# Shaping a nanobody against an SDR family oxidoreductase

The target is an SDR family NAD(P)-dependent oxidoreductase from Pseudomonadota.

Target sequence: MRLDGKRALVTGGTAGIGLAIARALAAEGAKVILSGRDLARAEAVAATLPDAEAIAADLSRPGDQVRLIEEVAERWPDLALLVNNAGMQVNLPATGLGDAGLADQMRAEVELNLTAPALLSLGLMPVLARQDEAAVVNITSGLAIVPKRTAPVYCATKAGLRNLTRSLRFRCEDAAPTVRMIDVVMSYVDTAMTAGRSGKKISADAAAADVLSGLRRGRDIVWVGKTRVLRWLDCLLPGLATRILRNS

Starting nanobody, numbered sequentially rather than by an antibody scheme: QVQLVESGGGLVQAGDSLTLSCAASGRTFGLYNMGWFRQHPGKEREFVASISYDGDSTYYADSVKGRFTISRDDVKNMVYLQMNSLKPEDTAVYYCAAAFLLLSPRLPENYKYWGQGTQVTVSS

This is the structural model for those sequences.
Amino acid sequence: MRLDGKRALVTGGTAGIGLAIARALAAEGAKVILSGRDLARAEAVAATLPDAEAIAADLSRPGDQVRLIEEVAERWPDLALLVNNAGMQVNLPATGLGDAGLADQMRAEVELNLTAPALLSLGLMPVLARQDEAAVVNITSGLAIVPKRTAPVYCATKAGLRNLTRSLRFRCEDAAPTVRMIDVVMSYVDTAMTAGRSGKKISADAAAADVLSGLRRGRDIVWVGKTRVLRWLDCLLPGLATRILRNS
Amino acid sequence: QVQLVESGGGLVQAGDSLTLSCAASGRTFGLYNMGWFRQHPGKEREFVASISYDGDSTYYADSVKGRFTISRDDVKNMVYLQMNSLKPEDTAVYYCAAAFLLLSPRLPENYKYWGQGTQVTVSS
């Protein structure tokens, strides 16, 4: 996919890997829309990019999901790229259930990590399908393949998002052949979200470079960082893959 | 942003036919389920008919099923309600409305954009 001149929406685009992807897209000449919960922050970040606009949405809220889709479709009918990057991770203690607010947190986690990408992909598909070439990029995780014990719902949402991406790819092949569905299997990235966690990390810029390479090459699946090794390790030595990731 | 303008209302006799038209403005008409609602004197708005954003599905209230036909023309940005075998009970203000493609097309609360309405009066 050629990126120059393409309109791109990046959810969770104001920090971490989402911001790195947005910067890399803008550097390639894309016209970027940054989504985040805080409009003032999203506007401030957009001002640092050569061709960017901001839009506020809390994608853990169903009303905001539909409103964002409608607003994006209305304001940017040239949308050619959707990057579903916004996400959250609810951690449990090693034993027990922890905080009394767990049920609400897990519902928000499913809404943000799975329901929002599904609705944005389906609701914006009529706009994307009108473009000569378009893509949906779903940011998934190596934890979709080999989970960890402290984030069971997070891992489930990322596995679900991989399967959703594959199912939507079949629909695009039949009804929207100019739209590519791309699964980015993300590794442990060095960001504010992962600060203080153990394990080797790649930089957000390096992860974004892999994503853009996959976009330009038209890949169906992009393996970022150590997930390249994980795919072979899980195939050949699944017991070892489990030991490495279960307590990560 | 969708703006809607109805036309084609008027006074007719029972048994007559009438076609209502709804002109939609805006670049995103194809992203909306389109509906017709009506409001009898002193009553709340009620659902009459709707058509999906892609035109593949239509829905009708039981009171009009078999007599009314909804259609859309995405080239002209038009929605039509063909009303046959009109009855005095069909006398109402008819409203064209638009709901985003992800929302149920049967519920008035899902419709964000509304026309001003056109009066249909059916005399006995």

Nothing here is measured: every structure and every outcome is a prediction.

## CDR3 and the edge of CDR1

Q: In the starting design, our first parent, binder F100 rests against target I69 and E70, while binder Y113 only grazes E70. How does predicted affinity respond to F100W+Y113W?

A: It falls sharply, and the parent stays. No reliable bound structure emerges. Tryptophan may be too bulky at one or both positions, but this step cannot separate them.

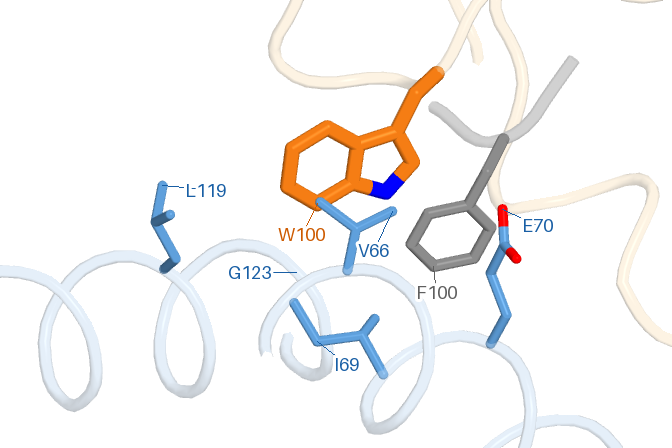
F100W near target V66, I69, E70, L119 and G123, with the old side chain gray, the new one orange and target residues blue. Throughout, dashed lines are the polar contacts of just the one model drawn; some don't hold up in repeat predictions, and the text doesn't count them.

Q: Binder R27, in CDR1, lies against P77 in a target loop. What happens to binding in the R27N variant?

A: It likely stays put, and the change is not kept. N27 gives up P77 and just brushes target R130, while binder F100 picks up target A73. The long arginine seems dispensable here.

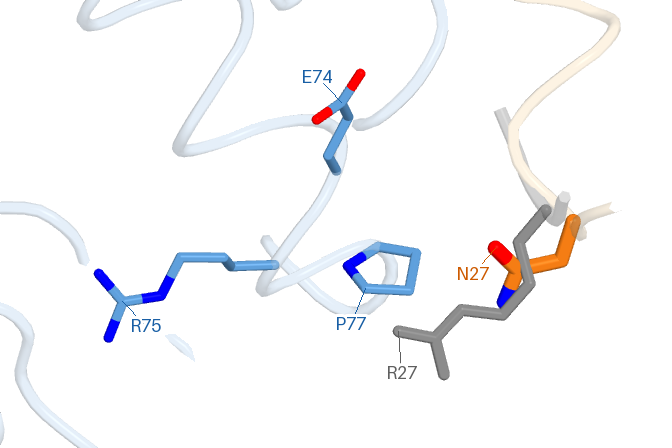
R27N beside target E74, R75 and P77.

Q: Binder F100 contacts target I69 and E70, and binder K112 forms a salt bridge with E70. Does F100R+K112Y show enhanced affinity over the parent?

A: No, predicted affinity is greatly diminished, and the pair is dropped. The nanobody cannot be placed with confidence. Putting a charge beside nonpolar I69 could be costly, as could losing the salt bridge.

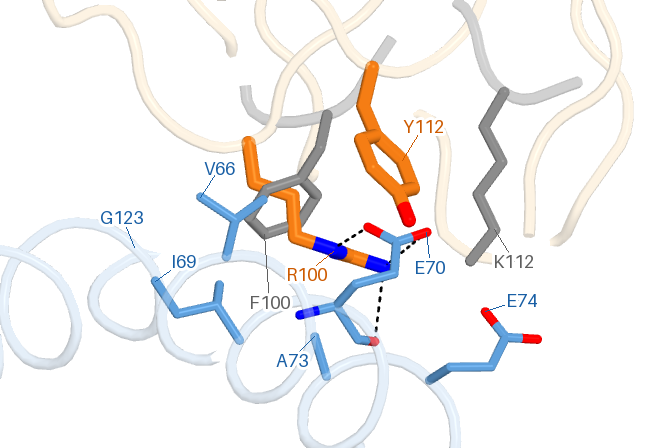
F100R+K112Y with nearby target residues, including I69, E70 and E74.

Q: Binder L103, in CDR3, makes a nonpolar contact with target V66. Is the L103K variant a stronger binder?

A: No, it is predicted to bind about as well, so L103 stays. The lysine skims target V66 and E70 without forming a salt bridge. Binder R27 gains a backbone hydrogen bond to target R130 and binder F100 reaches target A73, but binder T28 and Y32 lose their packing against target E74 and E70, respectively. These shifts may cancel out.

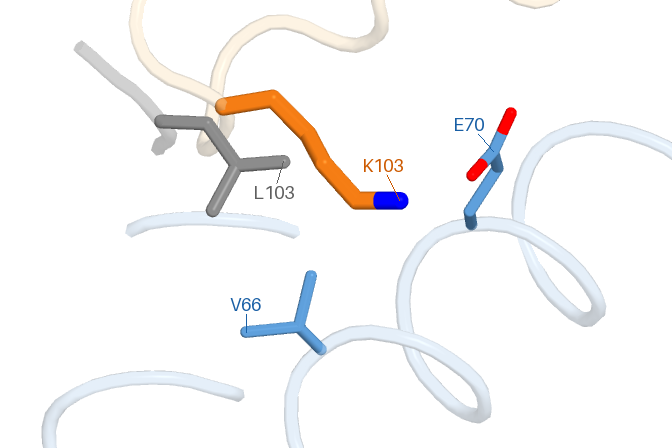
L103K beside target V66 and E70.

Q: The ring of binder F100 sits on target I69 and E70. Any binding benefit from F100M alone?

A: None. It is a large predicted liability, with no trustworthy pose, and F100 stays. Methionine is also nonpolar, so that property alone seems insufficient. The site may need the size and flat shape of a phenyl ring, which would also fit the tryptophan and arginine results.

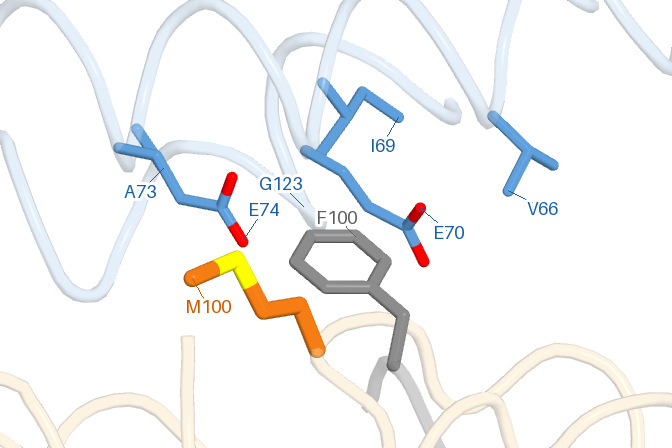
F100M with surrounding target residues, including V66, I69, E70 and G123.

## Around target P126

Q: Binder Y53, in CDR2, makes only glancing contact with target P126. Should I expect Y53D to boost binding?

A: No, expect a steep decline, so Y53 stays. The variant has no dependable bound structure, which so faint a contact does not explain. Perhaps the tyrosine supports the binder's loops, or aspartate is costly to strip of water near the proline.

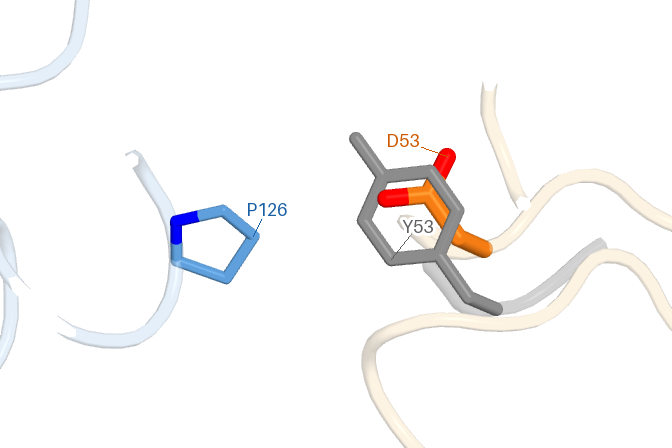
Y53D next to target P126.

Q: Binder L31, in CDR1, leans on target P126 and V127. How does predicted affinity change with L31I?

A: It rises sharply, and this variant becomes the parent. I31 keeps P126 and trades V127 for target E70 and A73. Binder R27 now packs against target E74 and makes a backbone hydrogen bond to it, and binder T28 meets A73. Binder Q1 loses its hydrogen bond to E74, while binder F100 and L102 lose their packing against target E70 and G123, respectively.

Isoleucine matches leucine in size but branches closer to the backbone. That shape may let CDR1 settle more snugly against the target's helices.

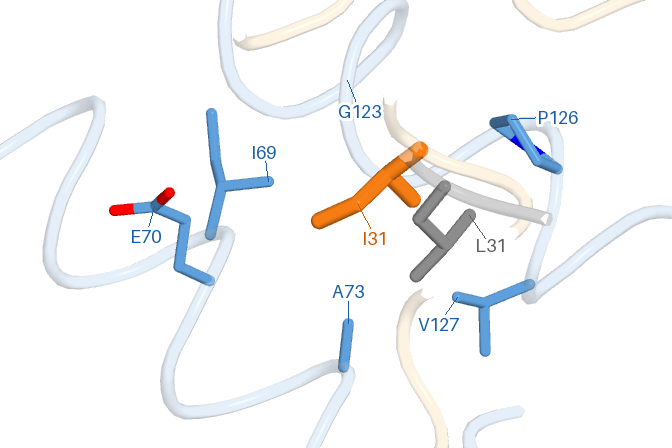
L31I among target I69, E70, A73, G123, P126 and V127.

## The L119 and L122 patch, and target E70

Q: In the new parent, binder L102 nestles against target L119 and L122, and binder Y113 both packs against and hydrogen-bonds to target E70. What happens to binding in the L102V+Y113F variant?

A: It likely goes far down, and neither change is kept. No convincing complex emerges. Valine may be too short to reach the leucines, and phenylalanine lacks tyrosine's hydrogen-bonding hydroxyl. Either or both could be responsible.

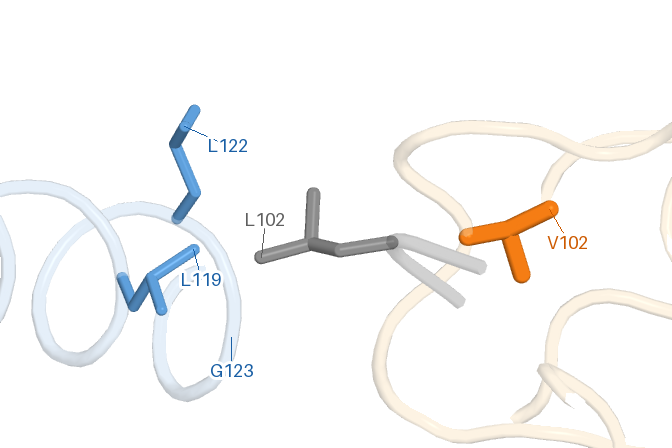
L102V facing target L119, L122 and G123.

Q: Does L102F, changing only the binder residue that covers target L119 and L122, show enhanced affinity over the parent?

A: No, predicted affinity is diminished, and L102 stays. F102 keeps both leucines and adds target G123. Binder F100 regains target E70, but binder R27 loses its backbone hydrogen bond to target E74. The larger ring may nudge the nanobody out of its best fit, so touching more residues need not help.

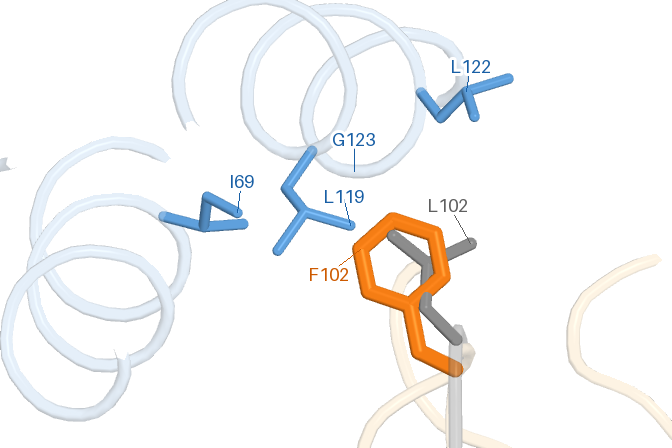
L102F with target I69, L119, L122 and G123.

Q: Binder Y32, in CDR1, lies against target E70 and hydrogen-bonds to it. Any binding benefit from Y32K?

A: None. It is a severe predicted liability, leaving the binding pose uncertain, and Y32 stays. Lysine could in principle pair with the glutamate, but opposite charge apparently cannot replace a rigid ring with a well-placed hydroxyl.

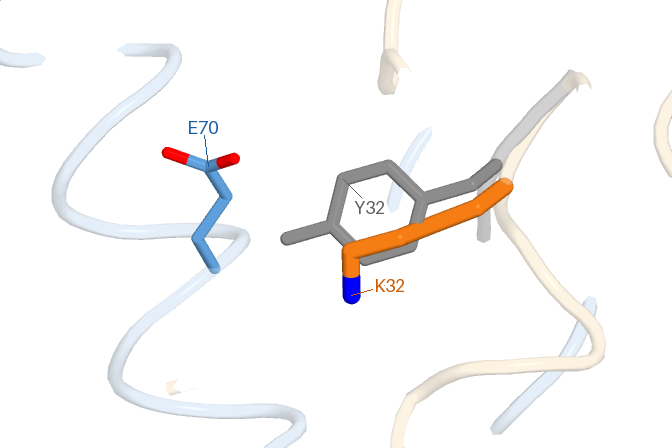
Y32K laid onto the parent's pose beside target E70.

## CDR1, from target R130 to E74

Q: Binder G30 has no side chain and only faint contact with target P126 and R130. Should I expect G30I to boost binding?

A: Yes, a boost is likely, and G30I joins L31I in the parent. I30 fits against target P126, V127 and R130. It probably fills unused space, covering the nonpolar proline and valine and perhaps the carbon stretch of the arginine.

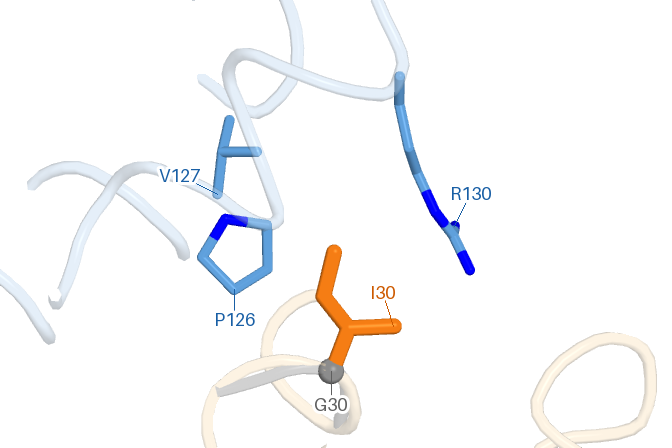
G30I with target P126, V127 and R130.

Q: Binder R27 now touches target E74 and P77, with backbone-mediated hydrogen bonds to E74. Binder T28 rests on target A73 and E74. What does R27N+T28R do to predicted affinity?

A: It rises, and both changes enter the parent. N27 preserves the contacts of R27. R28 packs against target E70 and E74, forming a salt bridge and a backbone hydrogen bond with E74. Binder I31 also reaches target I69, and binder framework residue D74 gains a backbone hydrogen bond to target R130. Arginine plausibly suits this acidic patch, but this step alone cannot credit either change.

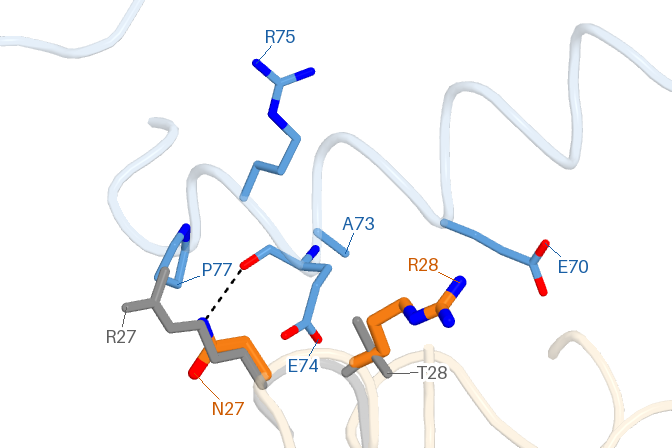
R27N+T28R alongside target E70, A73, E74, R75 and P77.

Q: Binder Y32 still meets target E70 through packing and a hydrogen bond. What happens to binding in the Y32T variant?

A: It likely drops a long way, with no reliable pose, so Y32 stays. Threonine has a hydroxyl but probably lacks the reach. Together with Y32K, this suggests that the position depends on tyrosine's ring, both to pack and to position the hydroxyl.

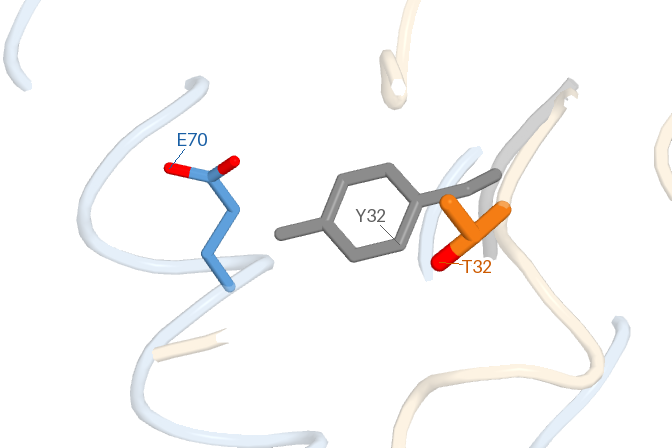
Y32T laid onto the parent's pose beside target E70.

Q: Binder G26 sits at the fringe of the interface, just grazing target E74. Is the G26L variant a stronger binder?

A: No, it is predicted to be much weaker, and G26 stays. L26 also just grazes E74, so the contacts do not explain the loss. Glycine may permit a backbone turn in CDR1 that leucine would strain.

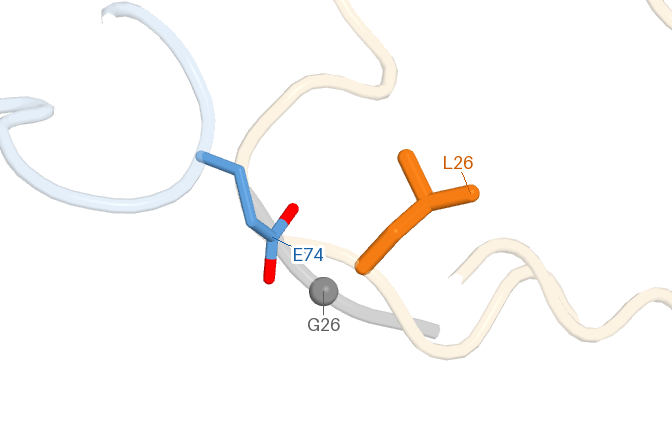
G26L near target E74.

Q: Binder R28 contacts target E70 and holds target E74 through packing, a salt bridge and a backbone hydrogen bond. Does the reversal R28T show enhanced affinity over the parent?

A: No, predicted affinity is comparable, and the parent keeps R28. T28 returns to target A73 and E74 without either polar bond, so the salt bridge seems to add little. That points to R27N as a source of the pair's earlier gain. Since R27N is neutral in the starting design, its value may depend on I30 and I31.

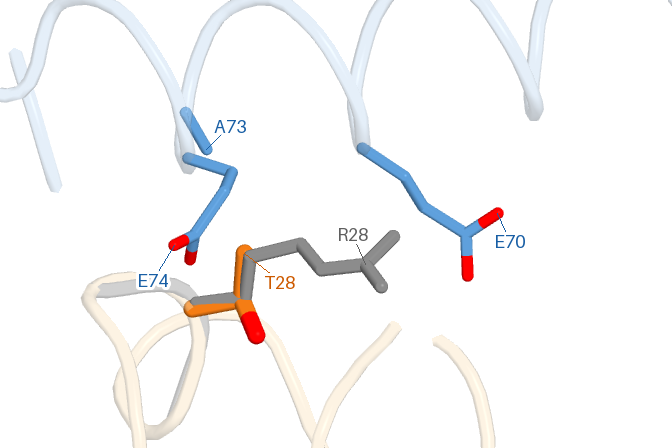
R28T beside target E70, A73 and E74.

## The whole interface

The best design carries R27N+T28R+G30I+L31I, all in CDR1. It is predicted to bind far better than the starting nanobody, and its interface is modelled with confidence.

Final sequence: QVQLVESGGGLVQAGDSLTLSCAASGNRFIIYNMGWFRQHPGKEREFVASISYDGDSTYYADSVKGRFTISRDDVKNMVYLQMNSLKPEDTAVYYCAAAFLLLSPRLPENYKYWGQGTQVTVSS

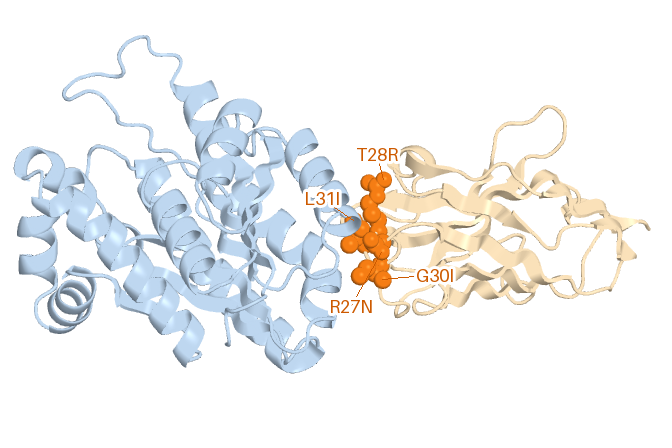
The final complex, with the target pale blue, the binder pale orange and the side chains that differ from the start as orange spheres.

The predictions favor a binder that fits closely against two helical stretches of the target, V66 to E74 and L119 to R130. The clearest gains come from isoleucines at binder positions 30 and 31: I30 covers target P126, V127 and R130, while I31 spans both stretches. In CDR3, the favored residues are phenylalanine at 100, against target V66, I69 and G123, and leucine at 102, against target L119 and L122. Binder Y53 and the untested L101 add cover around target P126.

On the acidic side, the predictions favor tyrosine at binder position 32, hydrogen-bonded to target E70. Binder Y113 does the same job, though it is never changed alone. Asparagine at 27 suits target E74 and P77, and position 28 accepts arginine or threonine.

They argue against replacing binder Y32 or F100, putting aspartate at 53, or adding bulk at 26 or 102. Positive charge near the target's glutamates brings no clear predicted gain by itself, so favor a well-fitting side chain over an extra charge.